Variants of a minibinder against the rhodanese domain of ubiquitin carboxyl-terminal hydrolase 4

The target is the rhodanese domain of ubiquitin carboxyl-terminal hydrolase 4 from Eremothecium gossypii.

Target sequence: ASGTVLLVDVRPRLDFMRCHIKSSSIICIEPVSFKESYTDIDLGKKSMITSPDAEIALFQDRDKFDYIVVYTQDSEKNKHNVQQQQLLVDLLINRSFEKALDRTKVFILAGGFSEWSNAHPDFCV

Starting binder sequence: MSLYERAKEIANKLSEKGISIGVVYAAEDFNKNKLYIIAIEKLKEPSEEDKKEIEELLKEAEELEKEAN

All structures and effects on binding are computed, not measured, and reflect how a structure prediction model judges the interface.

1. The first variant changes V to M at position 23 and F to N at position 30. In the binder's first strand, V23 forms a backbone hydrogen bond with target A110, while loop residue F30 rests against target Q86. The variant is predicted to bind far more weakly, and the start remains the current lead. It cannot be placed reliably on the target, so contacts cannot show which change is responsible.

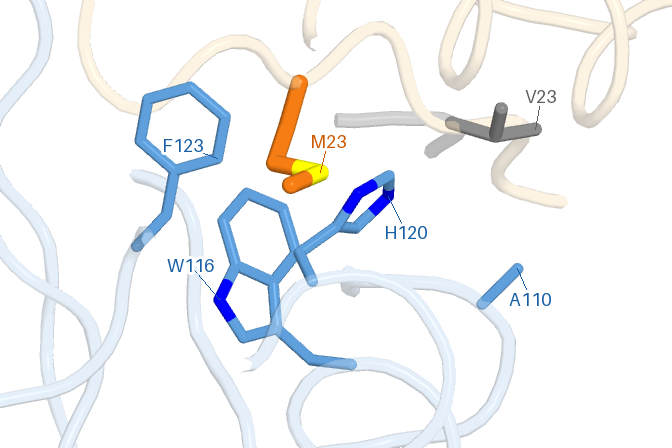
V to M at position 23, overlaid on the earlier pose, with the old side chain gray, the new one orange and target A110, W116, H120 and F123 blue. In every panel, a dashed line is a polar contact in that particular model; the description keeps to bonds found in a majority of the models.

2. F to G at position 30 removes the ring that touches target Q86. Predicted binding is about the same, and the current lead stays. Glycine makes no lasting contact, and nearby packing shifts, with gains and losses. The ring appears dispensable, perhaps because a polar glutamine offers it little hydrophobic surface.

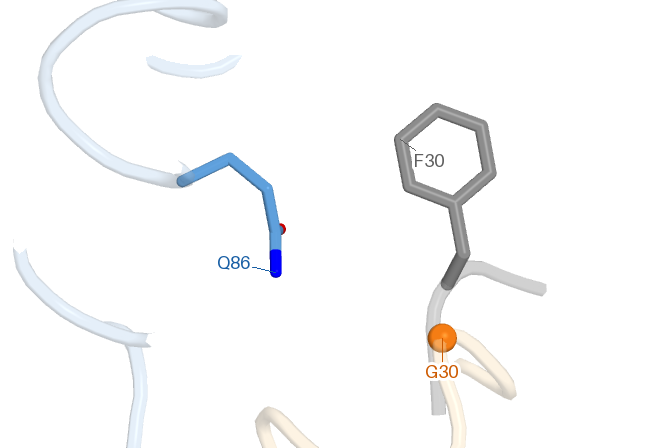
F to G at position 30, beside target Q86.

3. In the second strand, I to F at position 40 replaces a side chain lying against target L7 and W116. This change is expected to enhance affinity and is carried forward. Phenylalanine keeps both partners and also reaches target V5, V69 and L109. The larger ring probably fills this hydrophobic patch more completely.

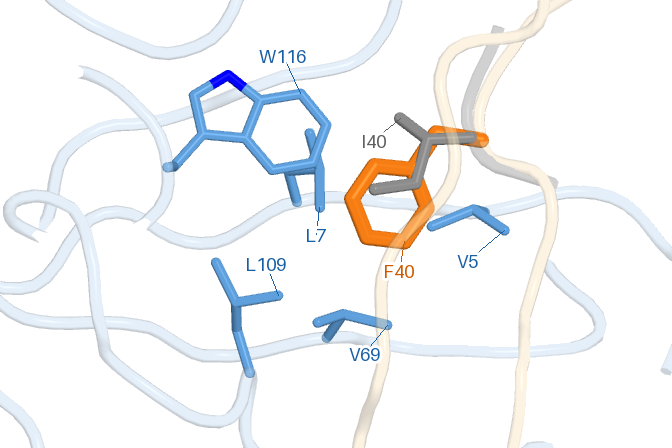
I to F at position 40, among target V5, L7, V69, L109 and W116.

4. I to A at position 21 shortens a first-strand residue that only grazes target W116 and H120. The variant outperforms the current lead in silico and replaces it. Alanine is just as peripheral, so its own contacts do not explain the gain. Binder N12 acquires a hydrogen bond to target H120, which may reflect a small adjustment of the binder's first helix.

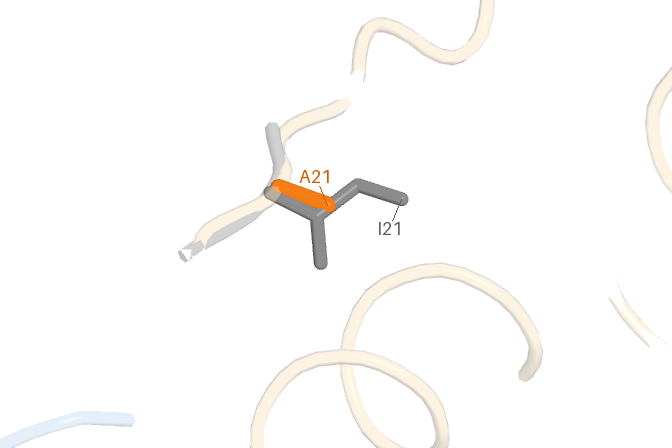
I to A at position 21, with no target residue near enough to draw.

5. The first helix takes two changes, Y to T at position 4 and S to M at position 15. Y4 contacts target A110 and hydrogen-bonds to target E115, while S15 touches target F123. Together they are predicted to strengthen binding, and both are kept. T4 has no stable partner, but M15 lies against target W116, H120 and F123. Flexible, nonpolar methionine suits such an aromatic cluster and may outweigh the lost tyrosine contacts, although neither change is tested alone.

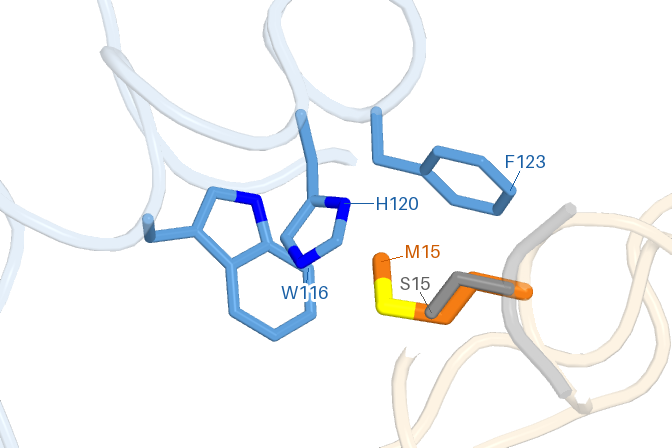
S to M at position 15, with target W116, H120 and F123.

6. A to D at position 39 puts a charge on a second-strand residue whose backbone hydrogen-bonds to that of target A1. Expected affinity is essentially unchanged, and the current lead keeps alanine. Aspartate instead touches and hydrogen-bonds to target S2, plausibly an even trade of polar contacts.

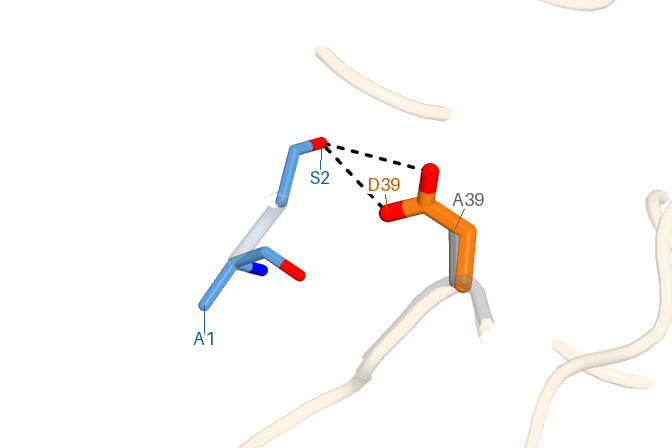
A to D at position 39, next to target A1 and S2.

7. This variant combines N to D at position 12 with S to P at position 20. Helix residue N12 touches and hydrogen-bonds to target H120, and strand residue S20 meets target F123. By the model, the variant is far less likely to bind, and it is set aside. Both new residues keep those contacts, but binder E41 loses its packing with target S23 and its bond to the backbone of target S24. Proline may distort the strand, or the added charge may be poorly tolerated; the two effects cannot be separated.

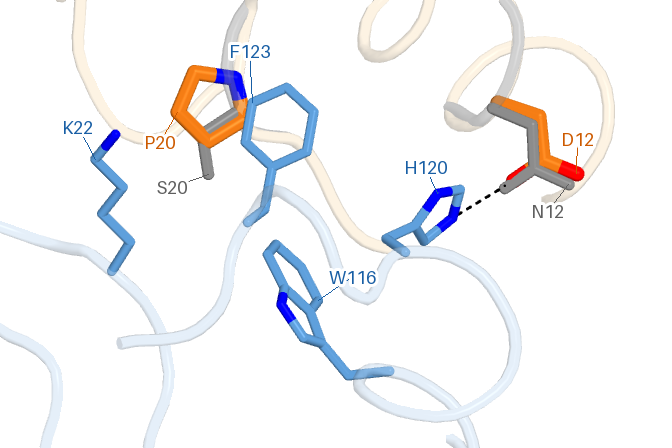
S to P at position 20 and N to D at position 12, with target K22, W116, H120 and F123.

8. A to P at position 26 is paired with F to G at position 30. A26, at the end of the first strand, only brushes target V106 and F107, and F30 touches target Q86. The variant is predicted to bind more tightly and becomes the current lead. P26 sits against target F107, G30 has no steady partner, and the neighbors close in: binder Y25 on target I108, and binder A27 on target F107 and I108. Since glycine alone is neutral in variant 2, on an earlier background, proline is the likelier contributor, perhaps by stiffening the backbone while presenting its ring to an aromatic side chain.

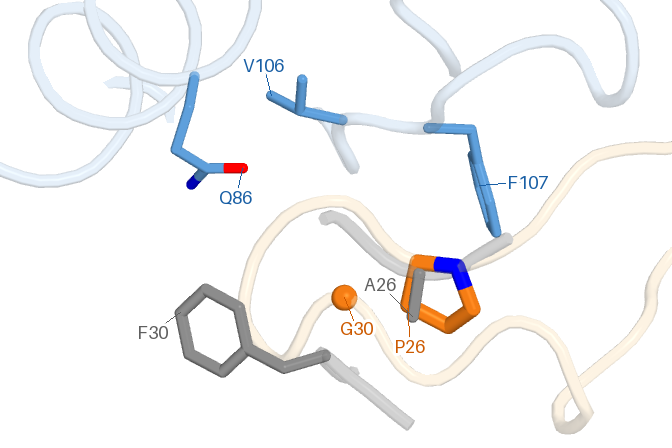
A to P at position 26 and F to G at position 30, with target Q86, V106 and F107.

9. Y to F at position 25 removes the hydroxyl from a residue that contacts target I108 and A110 and shares a backbone hydrogen bond with the former. The change is expected to reduce affinity, so tyrosine stays. The backbone bond and the contact with target A110 survive, but packing against target I108 is lost, and binder A27 leaves target F107 and I108. The hydroxyl may help seat this segment, though no direct partner for it is evident.

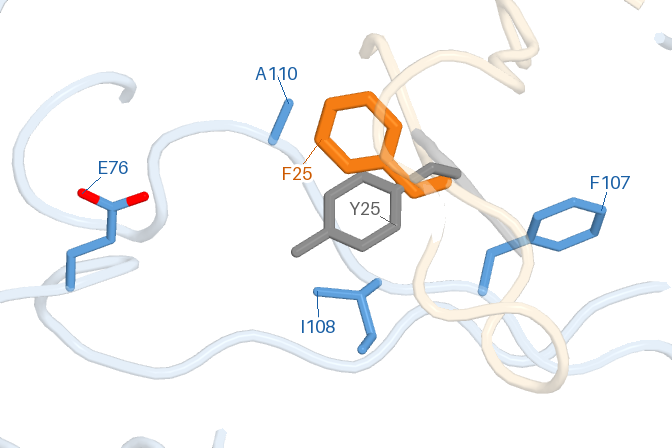
Y to F at position 25, with target E76, F107, I108 and A110.

10. P to I at position 26 accompanies F to L at position 40. P26 touches target F107, and F40 now contacts target V5, L7, V69 and W116. In silico, the variant underperforms the current lead by a wide margin and is dropped. I26 still meets target F107, but L40 falls short of target V69, and binder A27 loses its packing with target V106. A less completely filled patch and a looser strand could both contribute.

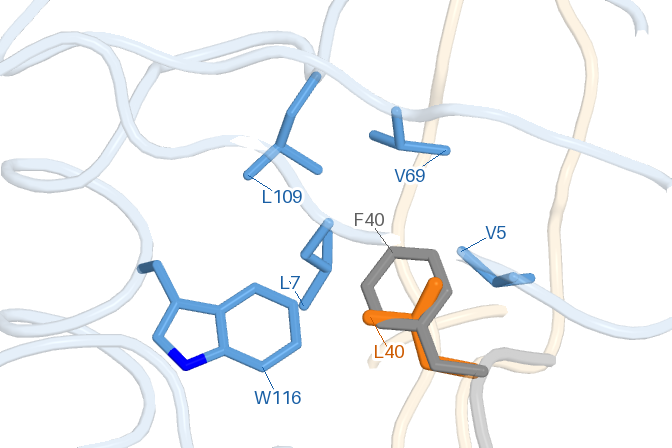
F to L at position 40, among target V5, L7, V69, L109 and W116.

11. The changes here are V to I at position 24 and E to F at position 65. V24 nestles among target V69, F107, I108 and L109, while E65, in the second helix, hydrogen-bonds to the backbone of target A1. The pair is predicted to weaken binding greatly, and neither is kept. I24 retains the same partners, F65 makes no stable contact, and binder I38 loses target F107. Crowding at position 24 and the missing hydrogen bond are both plausible causes.

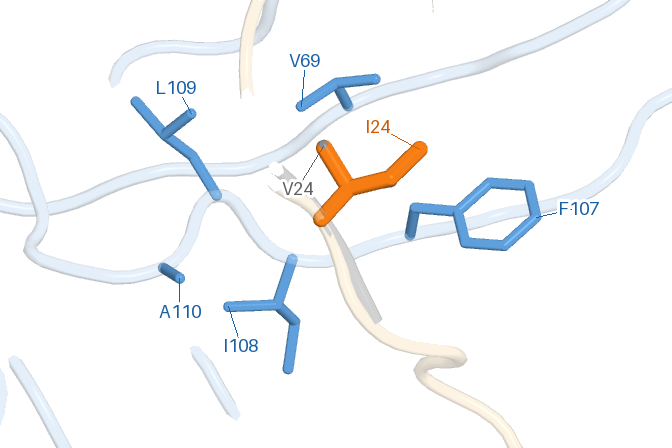
V to I at position 24, with target V69, F107, I108, L109 and A110.

12. E to N at position 65 puts a shorter, neutral side chain in place of the glutamate bonded to the backbone of target A1. The model rates this variant less likely to bind, and the current lead stands. Asparagine scarcely reaches target A1, and a new hydrogen bond from the backbone of binder A27 to target Q86 apparently does not compensate. Glutamate's length and charge probably suit this contact.

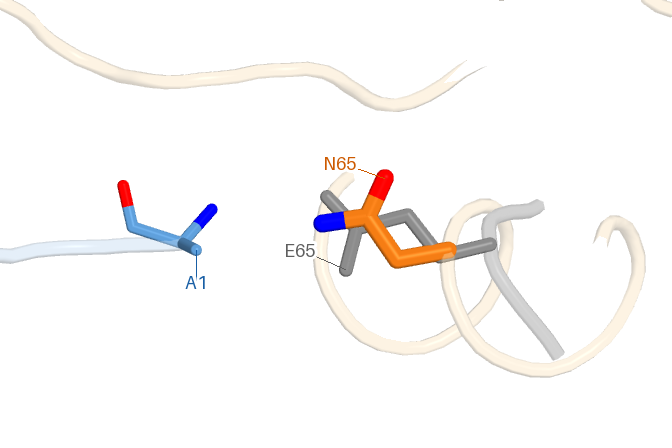
E to N at position 65, near target A1.

13. V to Y at position 24 introduces an aromatic ring where valine meets target V69, F107, I108 and L109. Much weaker binding is predicted, so valine is retained. Tyrosine touches the same residues, but binder F40 loses target V69 and binder S20 loses target F123, while binder A39 gains a backbone bond to target G3. The extra bulk likely displaces neighboring contacts, consistent with the crowding suspected for isoleucine.

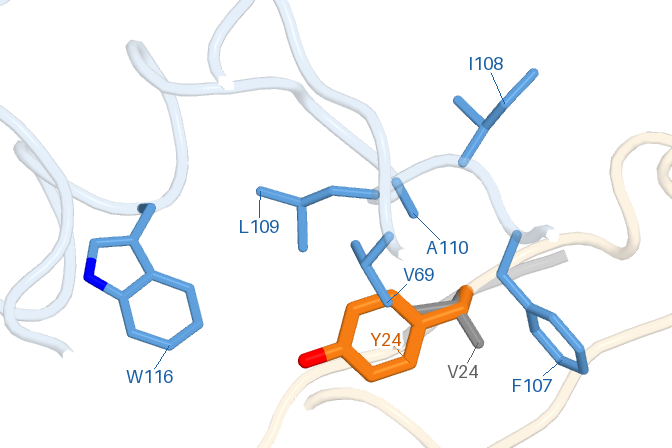
V to Y at position 24, with target V69, F107, I108, L109, A110 and W116.

14. L to I at position 43 moves the branch point of a loop side chain that leans on target K22 and F123. The variant performs about equally in silico, and the current lead keeps leucine. Isoleucine holds both contacts, suggesting that this site accepts either shape at the same size and hydrophobicity.

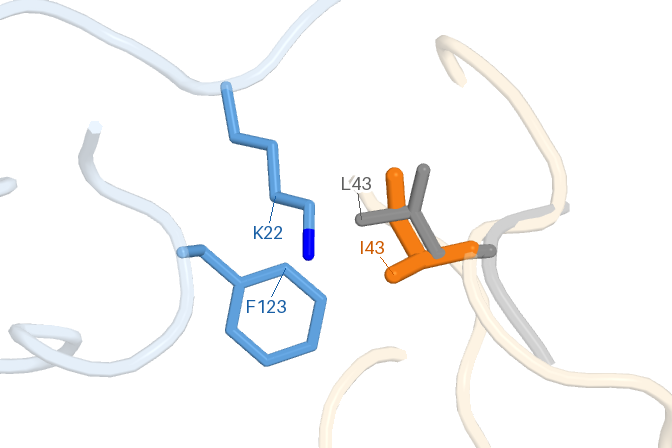
L to I at position 43, beside target K22 and F123.

15. Y to L at position 25 comes with I to F at position 38. Y25 lies against target I108 and A110, and I38, in the second strand, against target Y67 and F107. The combination is expected to reduce affinity and is not adopted. F38 adds target A1 and V69, but L25, though still bonded through its backbone, loses packing with target I108, as do binder V24 and A27. The losses resemble those of variant 9, so removing tyrosine may be part of the cost, but crowding by F38 cannot be excluded.

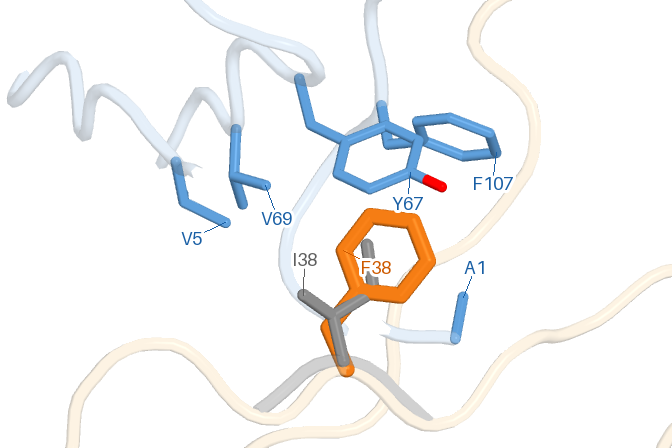
I to F at position 38, with target A1, V5, Y67, V69 and F107.

16. The first strand takes G to V at position 22 and P to F at position 26. G22 makes only glancing contact with target L109 and W116, and P26 rests on target F107. This variant is predicted to bind more weakly, leaving the current lead in place. V22 now presses against target L109 and W116, and F26 reaches target K105 as well as F107, yet binder V24 loses target L109 and binder F40 loses target V69. Added bulk may disturb the central packing, or proline's rigidity may be missed.

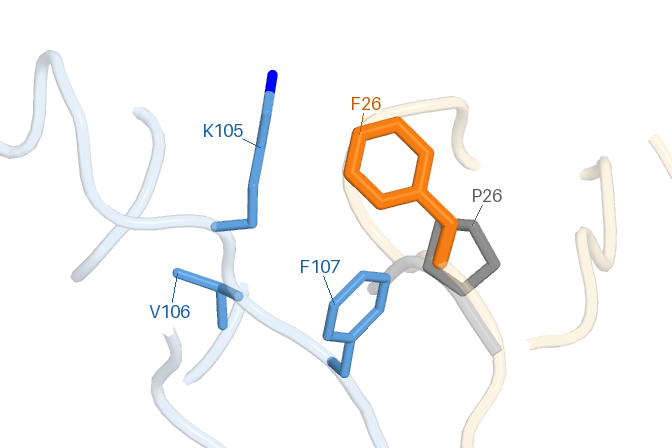
P to F at position 26, with target K105, V106 and F107.

The best design overall is variant 8, which carries T4, M15, A21, P26, G30 and F40. It is predicted to bind far more tightly than the start, with a confidently modelled interface.

Final binder sequence: MSLTERAKEIANKLMEKGISAGVVYPAEDGNKNKLYIIAFEKLKEPSEEDKKEIEELLKEAEELEKEAN

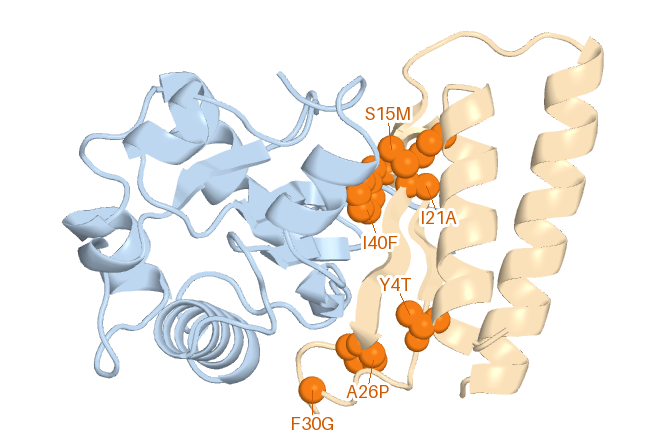
The final complex, with the target pale blue, the binder pale orange and the side chains that differ from the start as orange spheres.

The predictions favor a binder whose first strand pairs with the target's backbone, positions 23, 25 and 27 bonding to target A110, I108 and V106. Along it they prefer a compact valine at 24, tyrosine at 25 and probably proline at 26, against target F107. They also favor phenylalanine at 40 for the hydrophobic patch of target V5, L7, V69 and W116, alanine over isoleucine at 21 and, less certainly, methionine at 15 beside the target's aromatic cluster. Glutamate is preferred at 65, whereas position 43 accepts leucine or isoleucine and position 30 needs no ring.

The predictions disfavor enlarging position 24, removing the hydroxyl at 25 and giving up the hydrogen bond at 65. Methionine at 23, aspartate at 12, proline at 20, valine at 22, phenylalanine at 38 and leucine at 40 are among the residues suspect only from paired changes. In these models, a larger side chain tends to help where it extends the hydrophobic packing while leaving the central strand contacts in place.